Biochemist: Which surface of the target does the binder cover?

Structural biologist: The target is a MarR family transcriptional regulator from Eubacteriales, possibly one domain of it. The binder, a nanobody, covers an acidic and hydrophobic patch on the C-terminal helices, and reaches across to a nearby loop and a pair of strands. The structures and binding effects we discuss are all model predictions, not experimental findings.

Biochemist: The target sequence is MAKKIFENRLTIDFMHSAAKAKKTYERIFHDIAKAEKLTQNEVDVLLCLWNNPGYDTASDIVNYRMISKSHVCKAVDSLTERGYLSGRQEAADRRKVHLKIEPPAEKVVRRLAVVQMQFISGLFDGVTEEEQALFEKILDKMGENMEGVYKKWCSN

The starting nanobody is QVQLQESGGGLVQAGGSLRLSCAGSGRTSGISRLAWFRQAPGKEREFVSSIRSSNGKTVYRDSVKGRFTIARDNAANAVYLQMNSLKPEDTAVYYCAANRLGLPFGYWGQGTQVTVSS

Computed backbone of the complex, before any changes:
């Protein structure tokens, strides 16, 4: 009885918290995105590049942010057309394009980054450094397990 | 409350090797990633390599992949950058950096000069 109730509570509480966190995360950018005429996908691309040195190709953004390739490509094209992004082809592999945030975008990206940082700080308020380290390890293990879960439920 | 100190820089001929060290002190248990950046005079600081504390996963800038190796020594509370097959283009001040989960790199060392002569 108690174990069954705990297992149901754990599943429900985890899924509800994750969904609420995702919705809140997208909402915190709303005013800036509206004023600057940015979609949520464009915000995600800009912040991914800004915060994650070394992850600067479309494939990196797809893998890191779990956004569909078509959404990333569309956002990159739009941001490039406005002069917010530029691309540099790698000499050794011309299909690999390295993206860079350009000066016209820096002011809005800094504003987005501040709001993102406030959200993260609030979400982890009262979480110790040791708890954060453990949480990262748990997330890594769950990510590895998801490959098997995906194959079981999504390959048929 | 994390302090980082680089060492191991110097002058080396092209094709040579150097090993950089970064010693961490203070409250290091909450560090998500440790990284090396570099900055040549008149250029923007650029990413070189990183290692994730939770699983040891590494990332390399394409131009150093296969030549540089980042490694962590938990017992010494340190991170290393082994740099092989050095080129004049690798000349820069190298910085050690660290972040916490979900935050930008906010802890930085003072840097160590690497000079590669032809």
């Amino acid at each position: 009885m108690a174990k069954k109730i705990f297992e149901n509570r754990l599943t429900i509480d985890f899924m509800h918290s994750a969904a609420k966190a995702k919705k809140t995360y997208e909402r915190i950018f709303h005013d800036i995105a509206k004023a600057e005429k940015l979609t949520q996908n464009e915000v995600d691309v800009l912040l991914c590049l800004w915060n994650n040195p070394g992850y600067d190709t479309a494939s990196d953004i797809v893998n890191y942010r779990m956004i569909s390739k078509s959404h990333v490509c569309k956002a990159v094209d739009s941001l490039t057309e406005r002069g917010y992004l530029s691309g540099r082809q790698e000499a050794a592999d011309r299909r690999k394009v390295h993206l860079k945030i350009e000066p016209p975008a820096e002011k809005v990206v800094r504003r987005l980054a501040v709001v993102q940082m406030q959200f993260i700080s609030g979400l982890f308020d009262g979480v110790t450094e040791e708890e954060q380290a453990l949480f990262e390890k748990i997330l890594d293990k769950m990510g590895e397990n998801m490959e098997g879960v995906y194959k079981k439920w999504c390959s048929n | 409350q994390v302090q980082l100190q680089e060492s191991g820089g110097g002058l080396v001929q092209a094709g040579g090797s150097l090993r950089l060290s970064c010693a961490g002190s203070g409250r290091t248990s909450g560090i998500s990633r440790l990284a090396w950046f570099r900055q040549a005079p008149g250029k923007e600081r650029e990413f070189v390599s990183s290692i994730r504390s939770s699983n040891g996963k590494t990332v390399y800038r394409d131009s150093v992949k296969g030549r540089f190796t980042i490694a962590r020594d938990n017992a010494a509370n340190a991170v290393y950058l082994q740099m092989n097959s050095l080129k004049p283009e690798d000349t820069a001040v190298y910085y050690c950096a660290a972040n916490r989960l979900g935050l930008p790199f906010g802890y930085w060392g003072q840097g160590t000069q690497v000079t590669v002569s032809s």

Numbering runs sequentially along each chain, with no antibody scheme. Each round makes replacements in the parent, the best nanobody so far. How does S54G, in CDR2, fare?

Structural biologist: It ranks lower, so the parent stands. Ser54 lies against the target's Glu136 and Lys137 and hydrogen bonds to Asp140. Glycine has no hydroxyl to offer that carboxylate and loosens the backbone. Either could matter, but the variant's pose is too uncertain to tell.

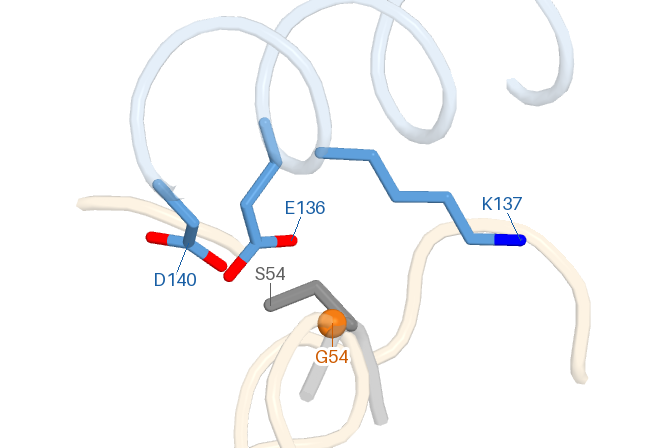
S54G near the target's Glu136, Lys137 and Asp140, with the old side chain gray, the new one orange and target residues blue. Throughout, dashed lines are the polar contacts of just the one model drawn; the text counts only contacts that most of the models share.

Biochemist: What about L101H, in CDR3?

Structural biologist: It is predicted to diminish binding and is dropped. Leu101 rests against the target's Phe135 and Glu136. A polar imidazole may suit that partly hydrophobic spot poorly, though there is no reliable pose to examine.

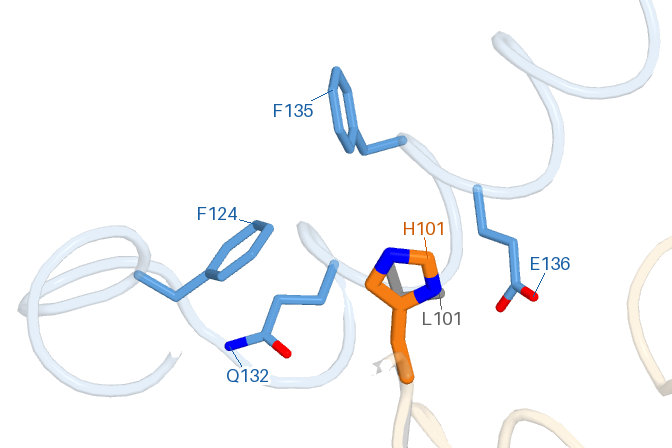
L101H with the target's Phe124, Gln132, Phe135 and Glu136.

Biochemist: And L101Y?

Structural biologist: That also scores below the parent, and leucine stays. Again the nanobody cannot be placed with confidence. Histidine and tyrosine both bring polar groups, which may be costly to bury beside the target's Phe135.

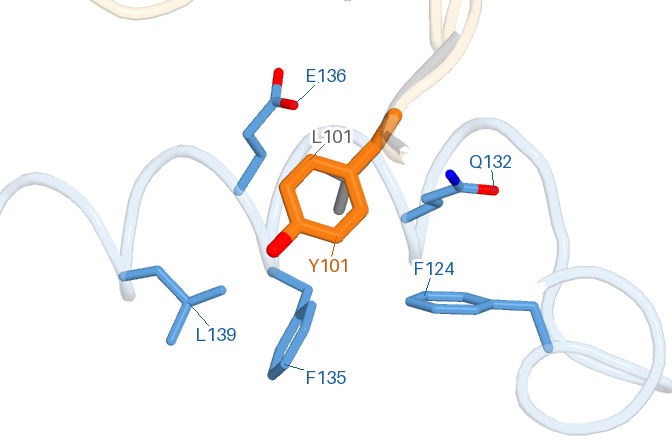
L101Y with the target's Phe124, Gln132, Phe135, Glu136 and Leu139.

Biochemist: What does S29A/L34T do in CDR1?

Structural biologist: It comes out ahead in the prediction and becomes the parent. Ser29 only grazes the target's Glu129, Glu130 and Ala133, whereas Ala29 settles against Glu130. The binder's Arg27 stops packing against Glu129. Neither leucine nor threonine at 34 makes a lasting target contact, so any effect there is probably indirect. Neither replacement can take the credit alone.

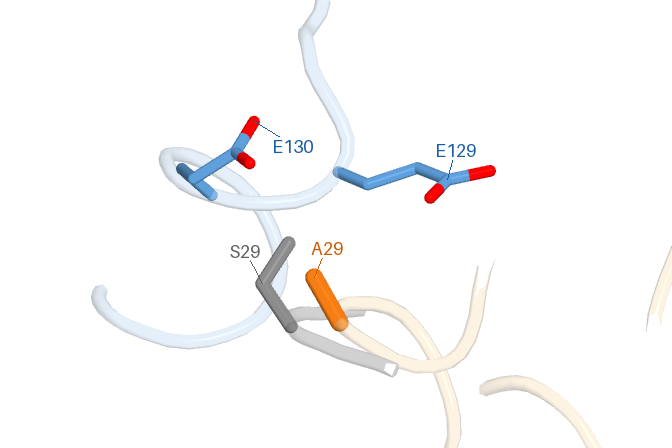
S29A beside the target's Glu129 and Glu130.

Biochemist: How does F105W, in CDR3, compare?

Structural biologist: It ranks lower, so Phe105 remains. Both rings lie against the target's Pro53, a typical partner for an aromatic face, and the binder's Arg27 regains its packing on Glu129. The indole may be too bulky, but the contacts don't explain the loss.

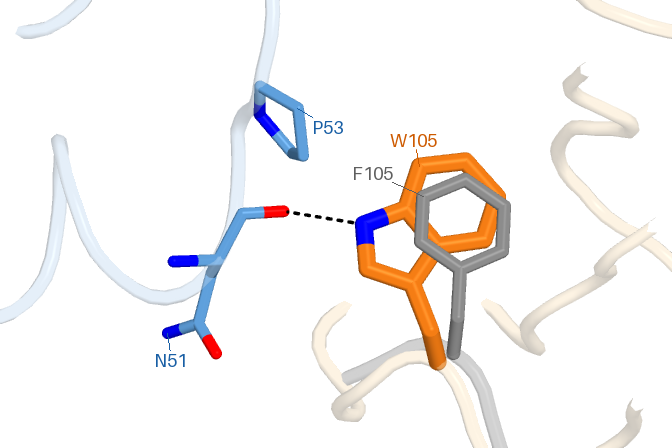
F105W near the target's Asn51 and Pro53.

Biochemist: And V59Q, in CDR2?

Structural biologist: It is predicted to be neutral and is not kept. Glutamine preserves valine's contact with the target's Gly54 and Tyr55 and adds a hydrogen bond to the Gly54 backbone. The binder's Arg33 trades its hydrogen bond to Asn52 for contact with Tyr55, and Arg27 leans on Glu129. These gains and losses may simply cancel.

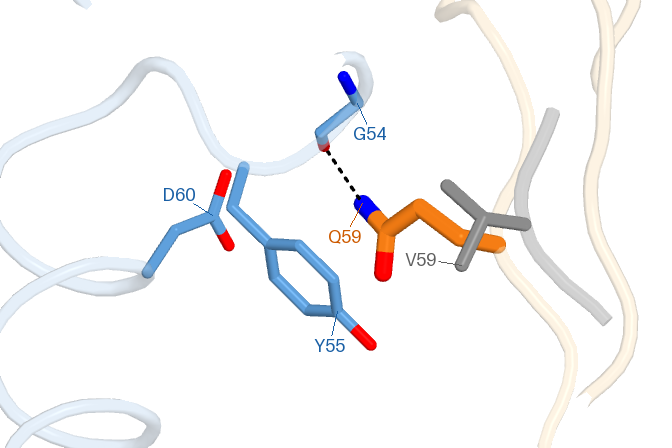
V59Q with the target's Gly54, Tyr55 and Asp60.

Biochemist: What happens with G30R/R33Y, in CDR1?

Structural biologist: The pair falls far behind in the prediction and is discarded. In the parent, Gly30 just brushes the target's Glu129, while Arg33 hydrogen bonds to Asn52 and the backbone of Asn51. The variant has no trustworthy pose. Losing those bonds could hurt, as could crowding a loop that had glycine, and this round cannot separate the two.

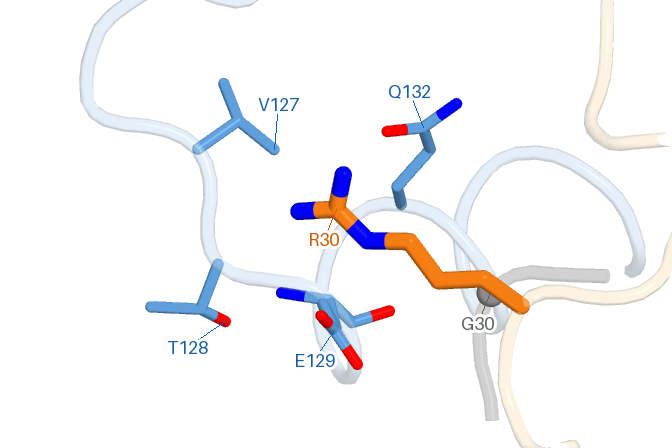
G30R near the target's Val127, Thr128, Glu129 and Gln132.

Biochemist: How about A29P/L101F?

Structural biologist: It ranks about level, leaving the parent in place. Pro29 adds the target's Glu129 to alanine's contact with Glu130. Leu101 touches Glu136 in this parent, while Phe101 also reaches Phe124, Gln132, Phe135 and Leu139. A nonpolar ring seems to be accommodated, at least alongside Pro29, yet the wider contact brings no net gain.

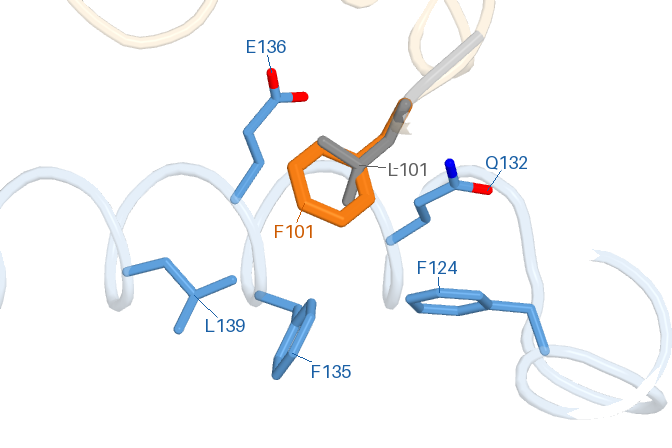
L101F among the target's Phe124, Gln132, Phe135, Glu136 and Leu139.

Biochemist: And A29P/V59T?

Structural biologist: That is predicted to be deleterious, so neither replacement is kept. Pro29 sits on the target's Glu130, as alanine does. Thr59 hydrogen bonds to Tyr55 but gives up valine's packing on Gly54 and Tyr55. Since the neutral glutamine retained that packing, its loss is a plausible cause, though proline may contribute.

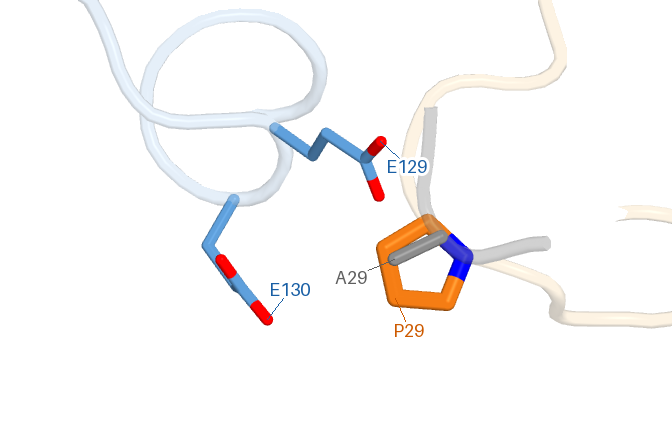
A29P beside the target's Glu129 and Glu130.

Biochemist: What does R100A do in CDR3?

Structural biologist: It is predicted to boost binding and is carried forward. Arg100 forms a salt bridge with the target's Glu129, whereas alanine makes no stable contact. The binder's Arg27 now packs against Glu129, and Arg33 loses its hydrogen bond to Asn52. Arg27 already pairs with that glutamate, so perhaps a second arginine nearby costs more in repulsion and desolvation than it returns.

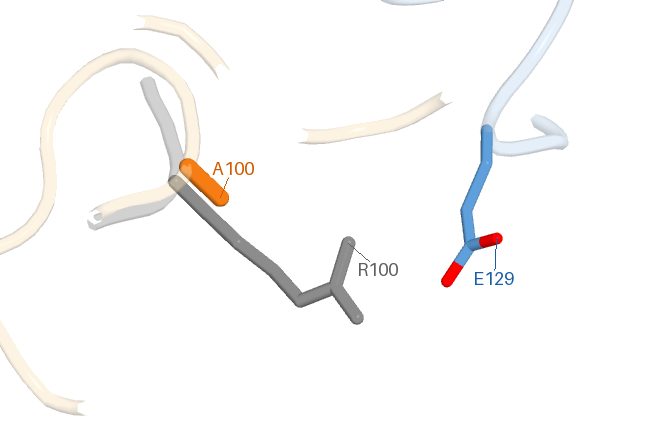
R100A with the target's Glu129.

Biochemist: And R27K, in CDR1?

Structural biologist: The ranking hardly moves, and Arg27 stays. Lysine still lies against the target's Glu129 but lacks arginine's salt bridge. That particular bridge seems to add little, at least while a positive charge remains nearby.

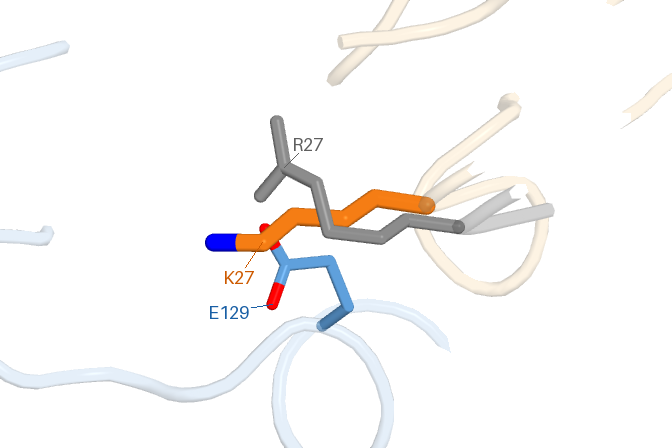
R27K with the target's Glu129.

Biochemist: Where does G30K/L101I land?

Structural biologist: Below the parent, which is retained. Lys30 packs against the target's Glu129, which glycine scarcely reaches. Leu101 here contacts Phe124, Phe135 and Glu136, but Ile101 meets Gln132 and Glu136, missing both rings. The binder's Leu103 also leaves Ile120, and Ala29 leaves Glu130. Lost hydrophobic contact is a reasonable suspect, though either replacement could be responsible.

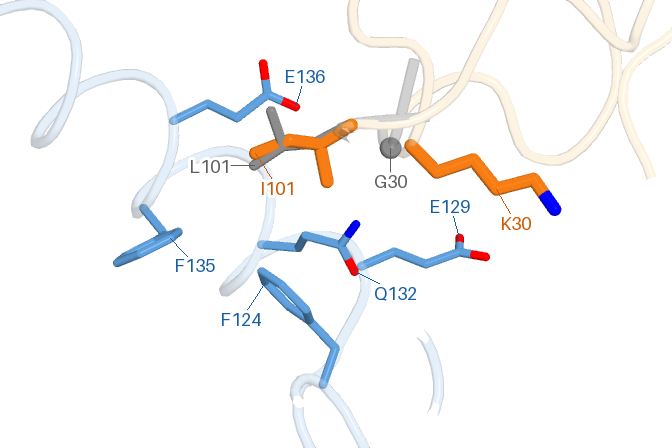
L101I and G30K with the target's Phe124, Glu129, Gln132, Phe135 and Glu136.

Biochemist: What about L103S, in CDR3?

Structural biologist: It is predicted to diminish binding sharply and is dropped. Leu103 covers the target's Met117 and Ile120, while serine hardly reaches Met117. The binder's Ala29 also slips off Glu130, although Arg33 recovers its bond to Asn52. A small polar side chain probably leaves this hydrophobic patch uncovered.

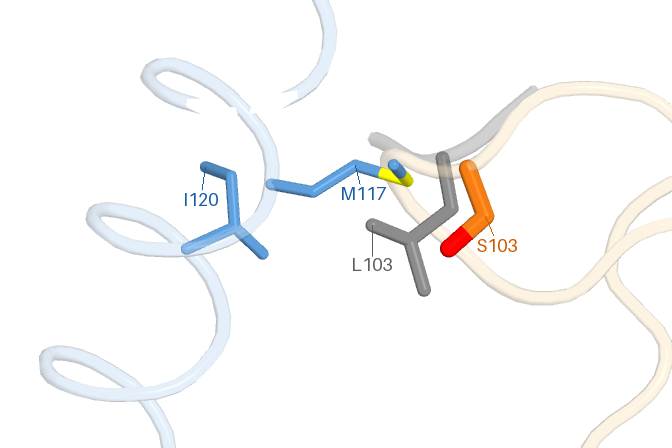
L103S with the target's Met117 and Ile120.

Biochemist: And its neighbor, with P104R?

Structural biologist: That scores above the parent and takes its place. Pro104 rests on the target's Met117. Arg104 instead lies against Trp50 and hydrogen bonds to its backbone, while its own backbone bonds to Asn51. Arginine suits an aromatic neighbor, and replacing proline also frees a backbone NH. These new contacts plausibly outweigh the one given up.

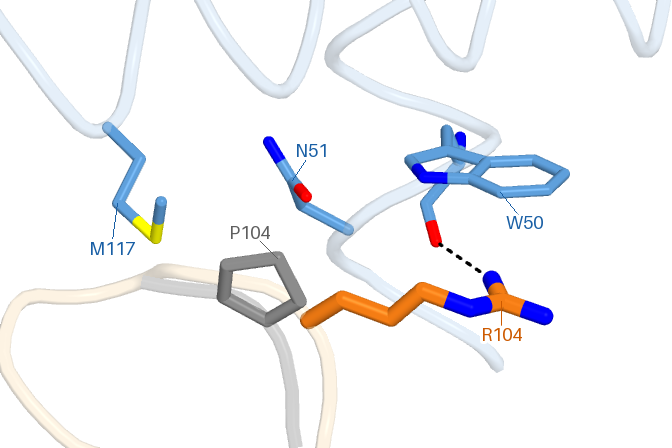
P104R with the target's Trp50, Asn51 and Met117.

Biochemist: How does A29S/L101I do?

Structural biologist: It ranks far lower, so the parent holds. Ser29 hydrogen bonds to the target's Glu129, where alanine now packs. Leu101 nestles against Ile120, Phe124 and Gln132, whereas Ile101 touches only Glu136. The binder's Arg104 loses its backbone bond to Asn51 and Asp62 loses contact with Glu90, though Arg52 gains packing on Glu136. Isoleucine branches close to the backbone and misses Phe124 in both rounds, suggesting a poor shape, but it is never tried alone.

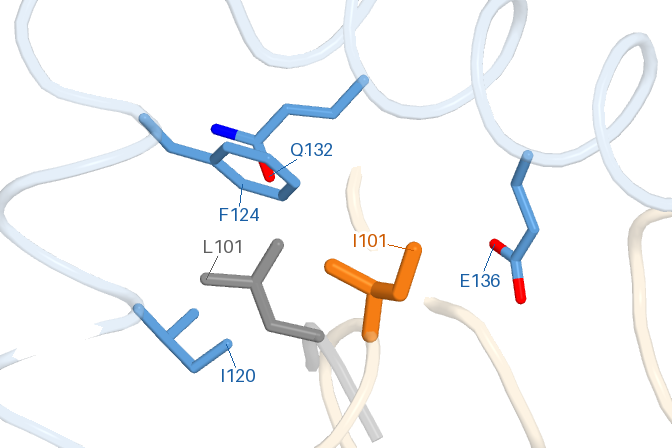
L101I with the target's Ile120, Phe124, Gln132 and Glu136.

Biochemist: What is the prediction for F105L?

Structural biologist: Strongly deleterious, and it is set aside. Leucine still contacts the target's Pro53, as phenylalanine does, while the binder's Arg52 loses a salt bridge to Glu136. The branched side chain might shift how the nanobody sits, but the contacts hardly account for so large a drop.

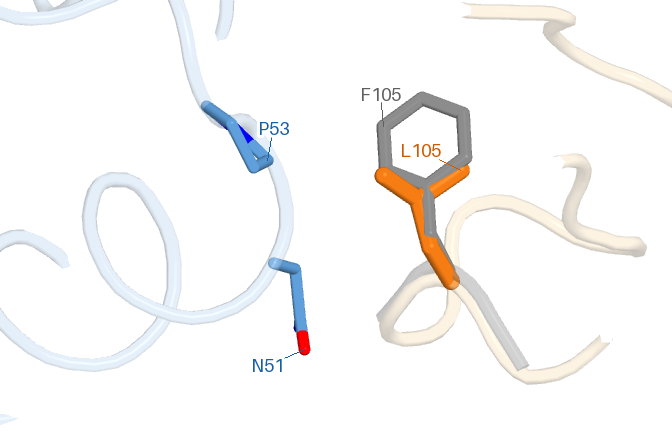
F105L near the target's Asn51 and Pro53.

Biochemist: And F105M?

Structural biologist: It comes out about even, and Phe105 is retained. Methionine only skims the target's Pro53, while tryptophan and leucine both pack there and rank lower. Contact with Pro53 therefore cannot explain the order. Perhaps flexible methionine adapts to a space that suits the other two poorly.

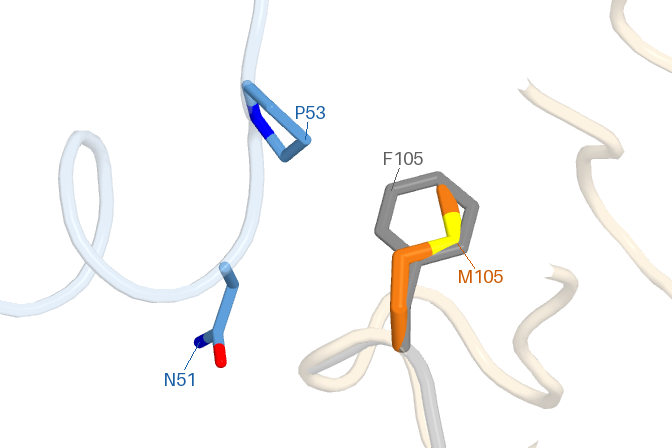
F105M near the target's Asn51 and Pro53.

Biochemist: What about A29L, in CDR1?

Structural biologist: It is predicted to be neutral and is not adopted. Ala29 packs against the target's Glu129, while leucine makes only glancing contact with Glu129 and Ala133. This spot seems to have room for more bulk without rewarding it.

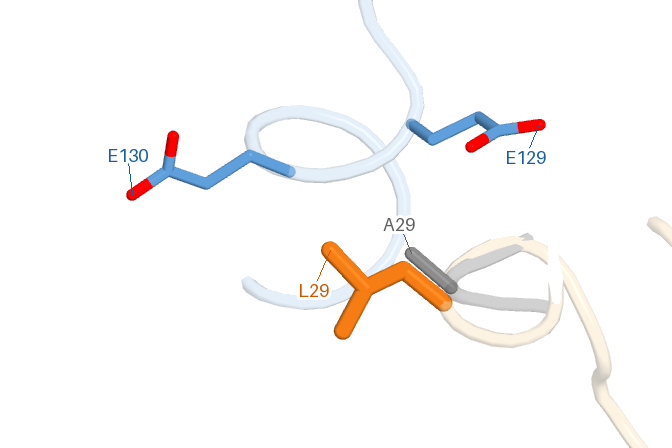
A29L beside the target's Glu129 and Glu130.

Biochemist: Which design is best overall?

Structural biologist: The one carrying S29A/L34T/R100A/P104R. It ranks far above the start, with moderate confidence in its predicted interface. Its sequence is QVQLQESGGGLVQAGGSLRLSCAGSGRTAGISRTAWFRQAPGKEREFVSSIRSSNGKTVYRDSVKGRFTIARDNAANAVYLQMNSLKPEDTAVYYCAANALGLRFGYWGQGTQVTVSS

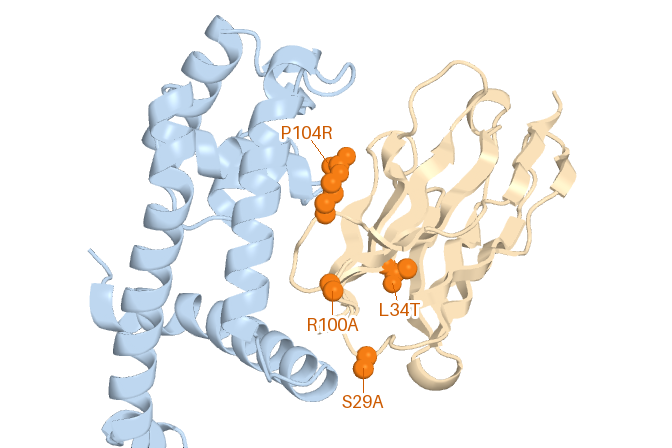
The whole final complex, with the target pale blue, the binder pale orange and side chains that differ from the start as orange spheres.

Biochemist: So what does this target want from a binder?

Structural biologist: The predictions favor hydrophobic side chains from CDR3 on the helices: Leu103 against the target's Met117 and Ile120, and Leu101 against Ile120 and Phe124. At binder position 104 they favor arginine, which engages the target's Trp50 and Asn51. Position 105, beside the target's Pro53, does best with phenylalanine or methionine.

In CDR2 they favor keeping Ser54 for its hydrogen bond to the target's Asp140, and valine or glutamine at 59 to cover Gly54 and Tyr55. The binder's Arg52 pairs with Glu136 and Asp140, and framework residues Phe37 and Phe47 flank Pro53, though none of the three is varied. Near the target's Glu129, alanine is preferred to arginine at binder position 100, arginine or lysine serves at 27, and alanine suffices at 29, where it arrives together with Thr34.

The predictions argue against serine at binder position 103, histidine or tyrosine at 101, leucine or tryptophan at 105, and glycine at 54. Isoleucine at 101, threonine at 59, basic residues at 30 and tyrosine at 33 are suspect, but appear only in pairs. Overall, covering the hydrophobic patch with well-shaped side chains seems to count for more than adding positive charge around the target's Glu129.